# Side-chain swaps in a minibinder against a DUF1801 protein

The target is a DUF1801 domain-containing protein from Acholeplasmataceae. Its site spans strands and loops bearing aromatic, aliphatic and charged side chains, with a helical region alongside.

Target sequence: MNEEIEVKLSKYNNGVKDLFLKIRKIIYETNLQIDERIWASIPSFYYGNKFIRIIPFKDYVNIEAKLISEYTKELIGYKITPKGMLRLEINQDVPGDLLGIIFKQSLTE

Starting binder, 80 residues: EEEEEEEEEEEEEEEERERRKYERIRKRLYRRAARRGDKEAAAELIQLFEWLQDEPADDFRMLLEFYKEELERRYRRRRQ

This is the structural model for those sequences.
């Protein structure tokens, strides 16, 4: 994991860190060569010019990925922000199979 | 009942003060980036502003402070 991301995560509570790491794992399960870096203080995961961002907050994360808006029906029960980001709270079930599809498509399409 | 109203007003005033505090920090960082011609930092601060307007100020405090530290590091190396 990128050292700069690791240091920034150390300042978050364990629930948010665990949630971040679950989502990160799903990104790497796409088997793409991911370039992990910080943009605007946000952990960002690049494949070419395509990206996923995981924005950690106090008790939740927002996920930015291009194709989230195409899966609003499949994401019923989850909050999608006005900017089109998926919000996951620390006690919420992570839809890992669906996110794997969304992430693979967002990074390649 | 009157005591409950005063507590609510006090909480609202404190939240507004926090918002103003972070708005001032954002504006200062943006002006600093603009003066230096740092287009990337300016774009990043615009994105941070968009993220902040939909969230409570406290939730974005960490992000804004992290970014402030990054710019301070970047601009501290202005002469070599």
């Amino acid at each position: 994991m990128n050292e700069e991301i690791e240091v920034k995560l150390s300042k978050y509570n364990n629930g948010v860190k665990d949630l971040f790491l679950k989502i990160r794992k799903i990104i790497y399960e796409t088997n793409l060569q991911i370039d992990e870096r910080i943009w605007a203080s946000i952990p960002s995961f690049y494949y070419g010019n395509k990206f996923i961002r995981i924005i950690p907050f106090k008790d939740y994360v927002n996920i930015e990925a291009k194709l989230i808006s195409e899966y609003t029906k499949e994401l019923i029960g989850y909050k999608i922000t006005p900017k089109g980001m998926l919000r996951l709270e620390i006690n919420q079930d992570v839809p890992g199979d669906l996110l794997g599809i969304i992430f693979k498509q967002s990074l390649t399409e | 009942e009157e005591e409950e109203e005063e507590e609510e007003e006090e909480e609202e005033e404190e939240e507004e003060r926090e918002r103003r505090k972070y708005e001032r920090i954002r504006k200062r960082l943006y002006r600093r980036a603009a003066r230096r011609g740092d287009k990337e930092a300016a774009a990043e601060l615009i994105q941070l502003f968009e993220w902040l307007q939909d969230e409570p100020a406290d939730d974005f405090r960490m992000l804004l402070e992290f970014y402030k530290e990054e710019l301070e590091r970047r601009y501290r190396r202005r002469r070599q």

All structures and binding changes here are computed, and none has been checked by measurement. Each mutant is made from, and compared with, the baseline, meaning the best design so far. Residues belong to the binder unless labelled as the target's.

## Helices 2 and 3 and their connecting loop

The first mutant is Q53E/Y67F. Q53 in helix 2 grazes target K83, while Y67 in helix 3 lies against target A40 and S41. The model predicts improved binding, and both swaps are kept. E53 forms a salt bridge with target K83, a plausible source of the gain. F67 retains packing on target A40 and a backbone hydrogen bond to target S41.

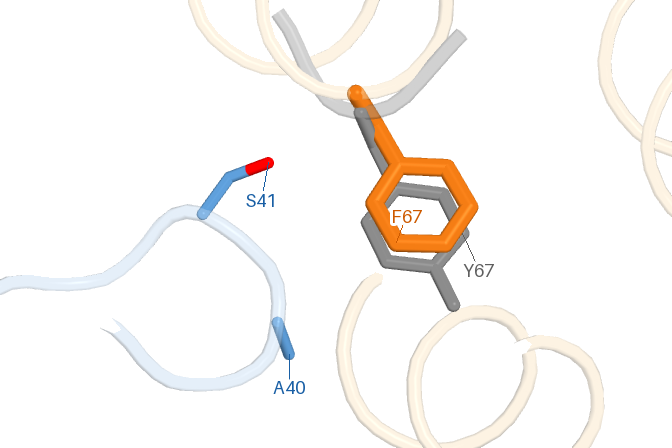
Y67F beside target A40 and S41, with the old side chain gray, the new one orange and target residues blue. The close-ups each come from a single predicted structure, whose polar contacts are dashed; some don't hold up in repeat predictions, and the text doesn't count them.

In E55Y/F60V, loop residue E55 gives up hydrogen bonds to target Y60 and N62 and a salt bridge to target R87, and F60 in helix 3 gives up its ring beside target F57. Predicted binding drops sharply. The binder cannot be placed reliably, perhaps because polar pairing and aromatic packing are disturbed together.

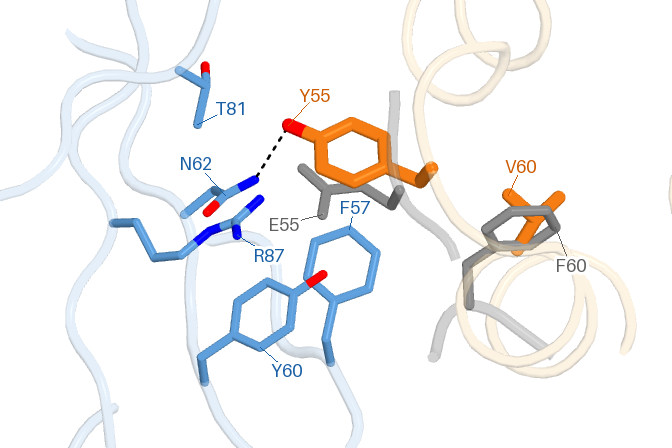
E55Y/F60V with target F57, Y60, N62 and R87.

W51N/F67V replaces the helix 2 tryptophan that covers target W39, I42, I55 and M85, along with the ring on target A40. The computed result is a large setback, with no dependable binding geometry. Both replacements are smaller, and asparagine probably suits this hydrophobic patch poorly.

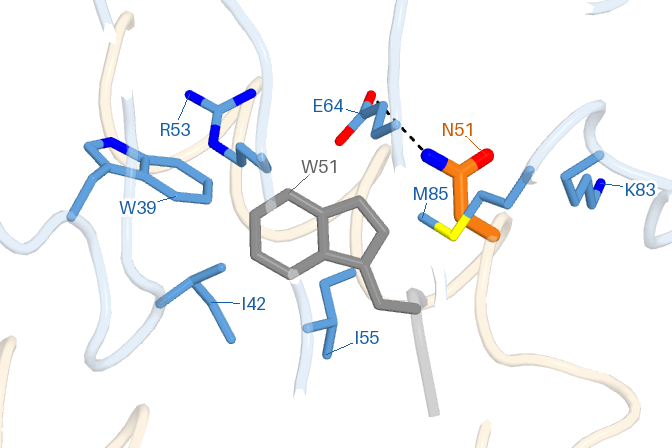
W51N with target W39, I42, I55 and M85.

E44I/E69R alters E44, which rests on target W39 and A40 and hydrogen-bonds to the latter's backbone, and E69, which has no stable contact. The complex is predicted to be much looser, and its arrangement is uncertain. Burying a backbone polar group under isoleucine may be costly, though R69 could also contribute.

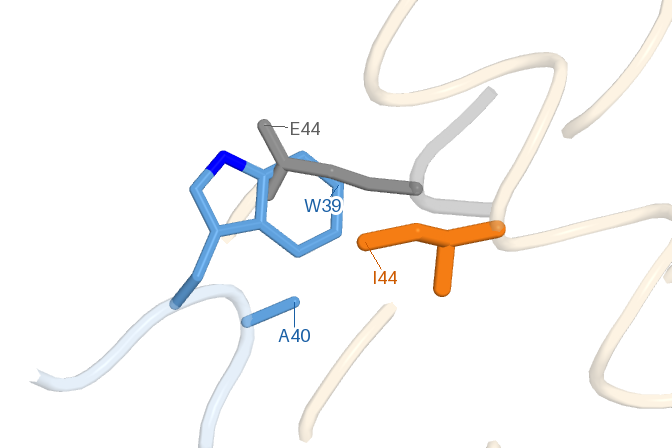
E44I with target W39 and A40.

## Helix 3 and the target's helical region

A41G/F66S changes A41, a helix 2 residue away from the target, and F66, which lies against target K8, K11 and Y12. According to the model, this likely enhances binding, and it becomes the baseline. S66 hydrogen-bonds to target K8, L63 and F67 gain packing on target S41, and G41 makes no contact. A small polar residue may let helix 3 settle closer.

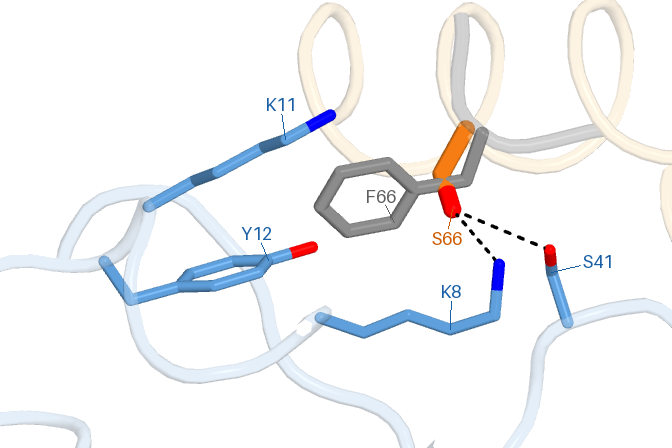
F66S with target K8, K11, Y12 and S41.

E50N/E70N removes one glutamate that brushes target K83 and another close to the like-charged target E4. The prediction is essentially no change, so the baseline stands. N50 packs against target K83 and N70 hydrogen-bonds to target K8, but these contacts and the removal of the charge clash bring no apparent net gain.

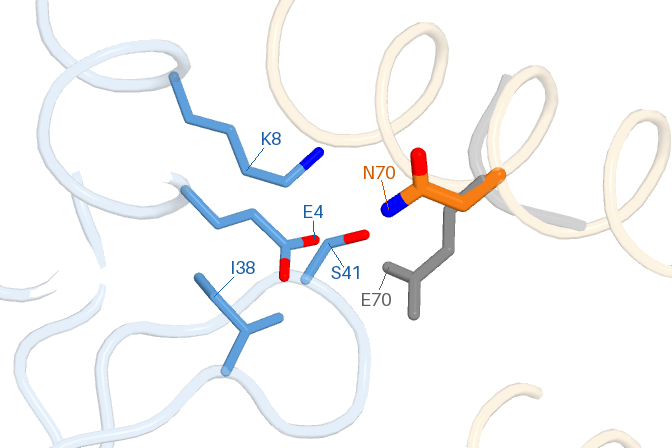
E70N with target E4, K8 and S41.

## Helix 2 and the surface around target W39

E44M/D54I replaces the hydrogen-bonding glutamate at target A40 and a loop aspartate that touches target P82 and pairs with target K83. The model reports severely impaired binding and finds no trustworthy placement. Neither new side chain can reproduce those polar interactions, which may explain the loss.

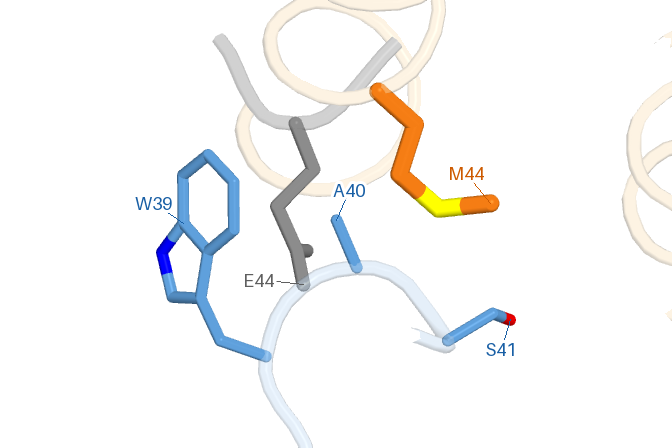
E44M with target W39, A40 and S41.

E50S/W51M changes the glutamate skimming target K83 and the tryptophan on the hydrophobic patch. Predicted binding stays about level, and the swaps are not adopted. S50 makes a backbone hydrogen bond to target K83, although E44 loses its bond to target A40. M51 still covers target W39, I55 and M85, and L48 picks up target I42, suggesting that aliphatic packing can replace the ring.

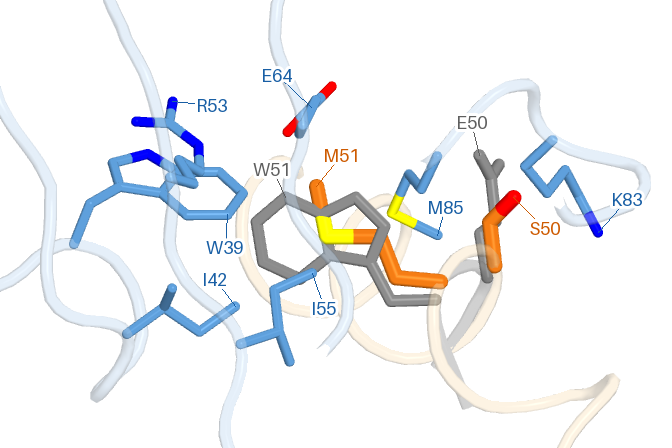
W51M and E50S with target W39, I55, K83 and M85.

E44Q/E50W revisits the glutamates beside target W39 and A40 and at the edge of target K83. The computed result is an improvement, and both swaps carry forward. Q44 keeps its packing without the hydrogen bond, so that bond appears dispensable. W50 adds a backbone hydrogen bond to target K83 and packs against it, plausibly because a broad ring suits lysine's long carbon chain.

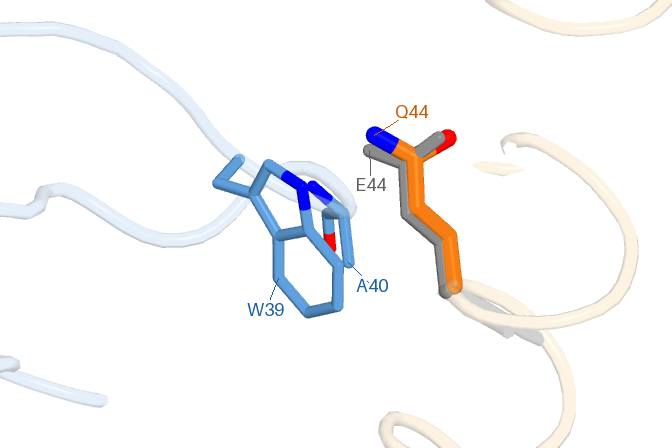
E44Q with target W39 and A40.

Q44F/L63Y puts rings in place of that glutamine and of L63 in helix 3, which packs on target S41 and I42. The modelled complex is much looser. Both rings reach target I42, but W50 loses its hydrogen bond to target K83, and E55 its packing on target F57 and Y60. The added bulk may displace the binder.

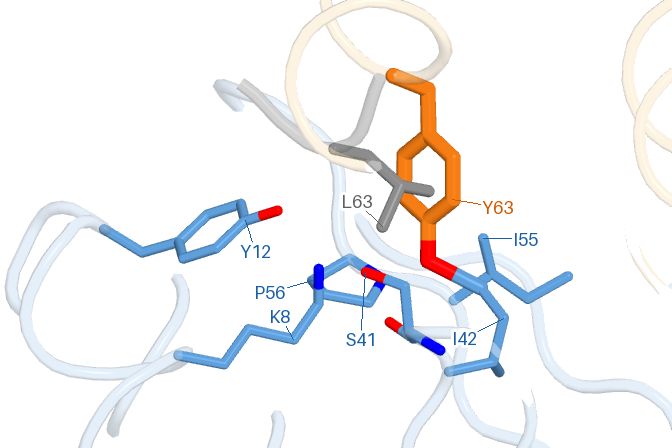
L63Y with target S41, I42 and I55.

L48K/W50L alters a leucine lightly touching target A40 and I42 and the tryptophan on target K83. According to the model, binding likely diminishes greatly, with no well-defined complex. Since smaller residues were tolerated at position 50, a charge beside the hydrophobic patch is the stronger suspect.

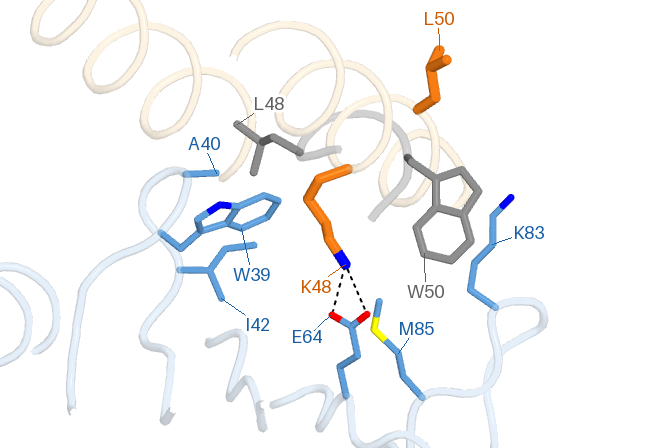
L48K/W50L with target A40, I42 and K83.

A43E/W51M changes an alanine just touching target W39 and the patch tryptophan, which in this baseline also hydrogen-bonds to target E64. The prediction is an improvement, and this mutant becomes the baseline. E43 makes no stable contact, and M51 covers target W39, I55 and M85. L48 gains packing on target A40, and S66 a hydrogen bond to target S41. Flexible methionine may ease the fit, but its earlier neutral showing suggests that E43 or the changed background matters.

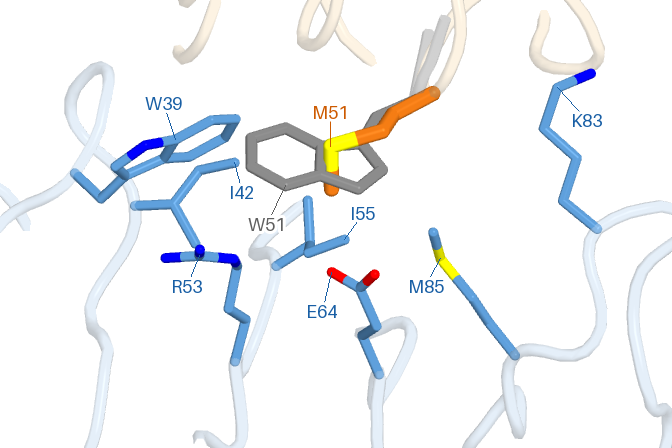
W51M with target W39, I55, E64 and M85.

## The rim and helix 1

E53I/E69K replaces a salt-bridge partner of target K83 and a glutamate grazing target K11. The model predicts strongly impaired binding. I53 hardly reaches target K83, K69 makes no lasting contact, and D58 and D59 lose their links to target K58. The missing salt bridge may be responsible, as may added positive charge near the target's lysines.

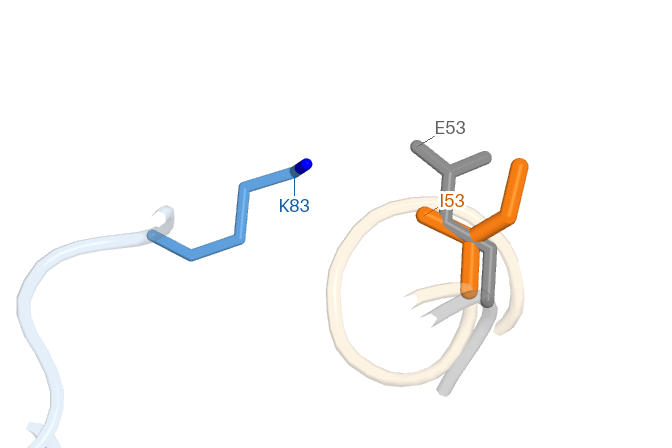
E53I with target K83.

A34R/Q47T changes A34 in helix 1, clear of the target, and Q47, which rests on target W39. Computed binding stays roughly level, leaving the baseline in place. R34 makes no contact, and E70 loses a hydrogen bond to target S41. T47 still touches target W39, so a shorter side chain seems sufficient.

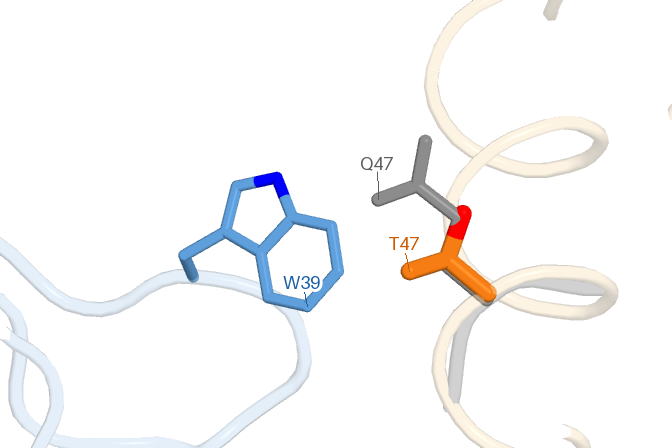
Q47T with target W39.

R26F/A34R involves only helix 1 positions without stable target contacts. The predicted result is a setback. Neither new residue engages the target, yet packing shifts and the salt bridge from D58 to target K58 disappears. A34R was tolerated before, which points tentatively to R26F, but direct contacts do not explain the effect.

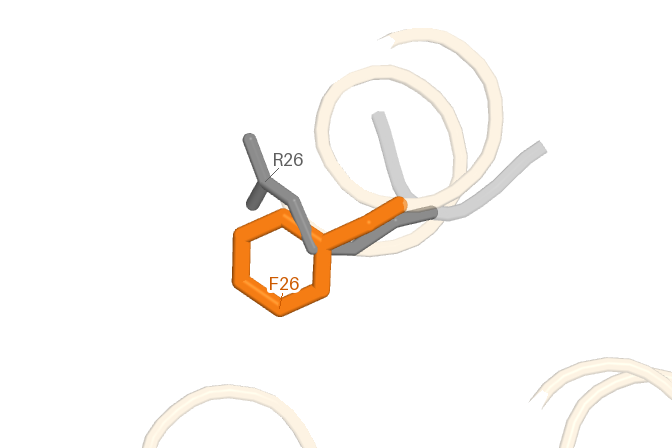
R26F, with no target residue close enough to be drawn.

## The loop and the start of helix 3

E55I/D58A removes the glutamate bonded to target Y60, N62 and R87 and the aspartate paired with target K58. The modelled complex is about as tight as before, and the baseline is retained. I55 keeps packing on target F57, while A58 only skims target K58. These polar links thus seem dispensable, suggesting that E55Y/F60V suffered from the tyrosine or the loss of F60.

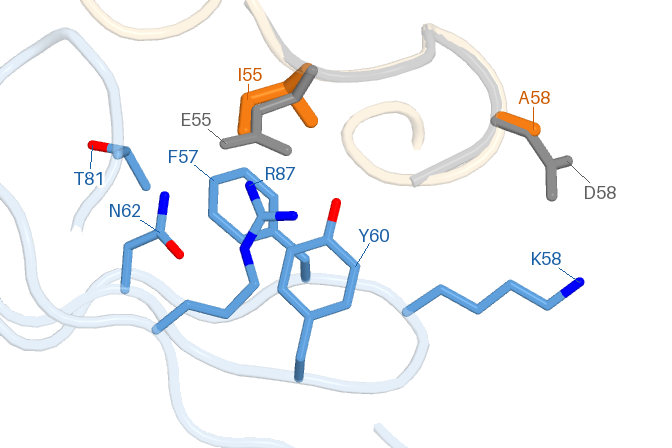
E55I/D58A with target F57, K58, Y60, N62 and R87.

W50E/L63M restores glutamate in place of the ring on target K83 and replaces the leucine on target S41 and I42. According to the model, binding likely weakens greatly. E50 only brushes target K83, and D54 loses its salt bridge there. M63 shifts toward target I55 and F57 and, like Y63, loses a backbone hydrogen bond to target Y12. Either swap could account for the decline.

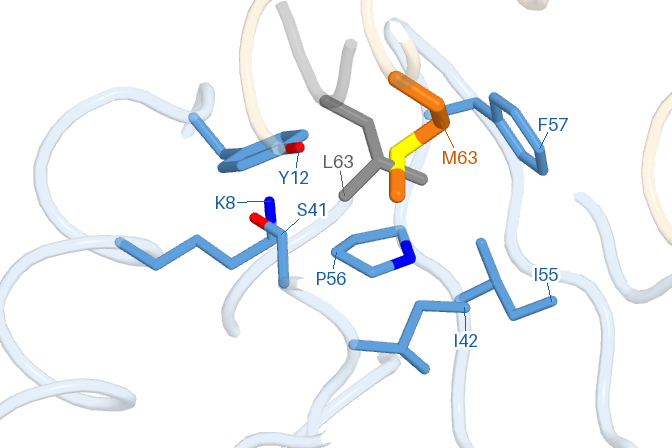
L63M with target Y12, S41, I42, I55 and F57.

F60Y/M62A alters the ring on target F57 and the methionine on target Y12. The prediction is a large regression. Neither replacement holds a contact, and D58 and D59 detach from target K58. The added hydroxyl or the shortened side chain may unseat this end of helix 3.

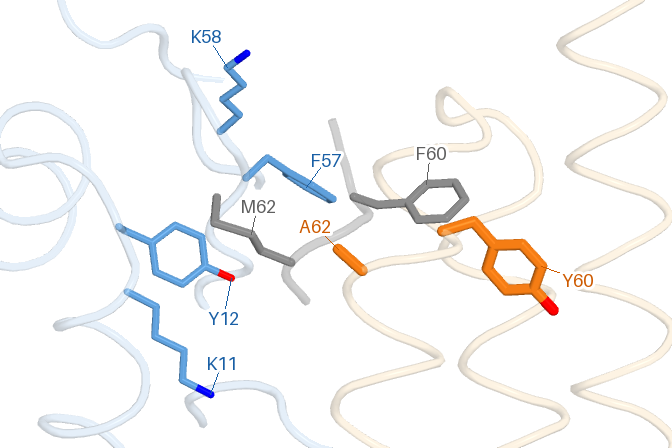
M62A and F60Y with target K11, Y12, F57 and K58.

## The whole interface

The best design is the A43E/W51M mutant, which carries A41G/A43E/E44Q/E50W/W51M/Q53E/F66S/Y67F relative to the start. Its predicted binding is far better than the starting binder's, and its interface is modelled with confidence.

Final sequence: EEEEEEEEEEEEEEEERERRKYERIRKRLYRRAARRGDKEGAEQLIQLFWMLEDEPADDFRMLLESFKEELERRYRRRRQ

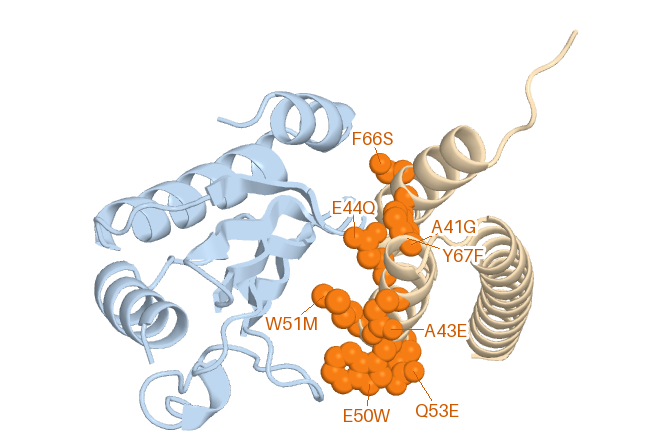
The final complex, with the target pale blue, the binder pale orange and side chains that differ from the start as orange spheres.

Because swaps come in pairs, preferences at single positions are inferences. The predictions favor hydrophobic cover of target W39, A40, I42, I55 and M85, supplied by L48, methionine or tryptophan at 51, and F67, with polar glutamine or glutamate at 44. Around target K83, they favor tryptophan at 50 and acidic residues at 53 and 54. In helix 3, they favor F60 on target F57, M62 on target Y12, leucine at 63, and a small hydrogen-bonding residue at 66 facing target K8 and S41. Positions 47, 55, 58 and 70 accept some substitution.

The predictions argue against hydrophobic residues at 44, 53 or 54, lysine at 48, asparagine at 51, and replacing F60 or L63. Positive charge at 69 and shrinking M62 or F67 also warrant caution, since each appears only in mutants predicted to bind far more weakly.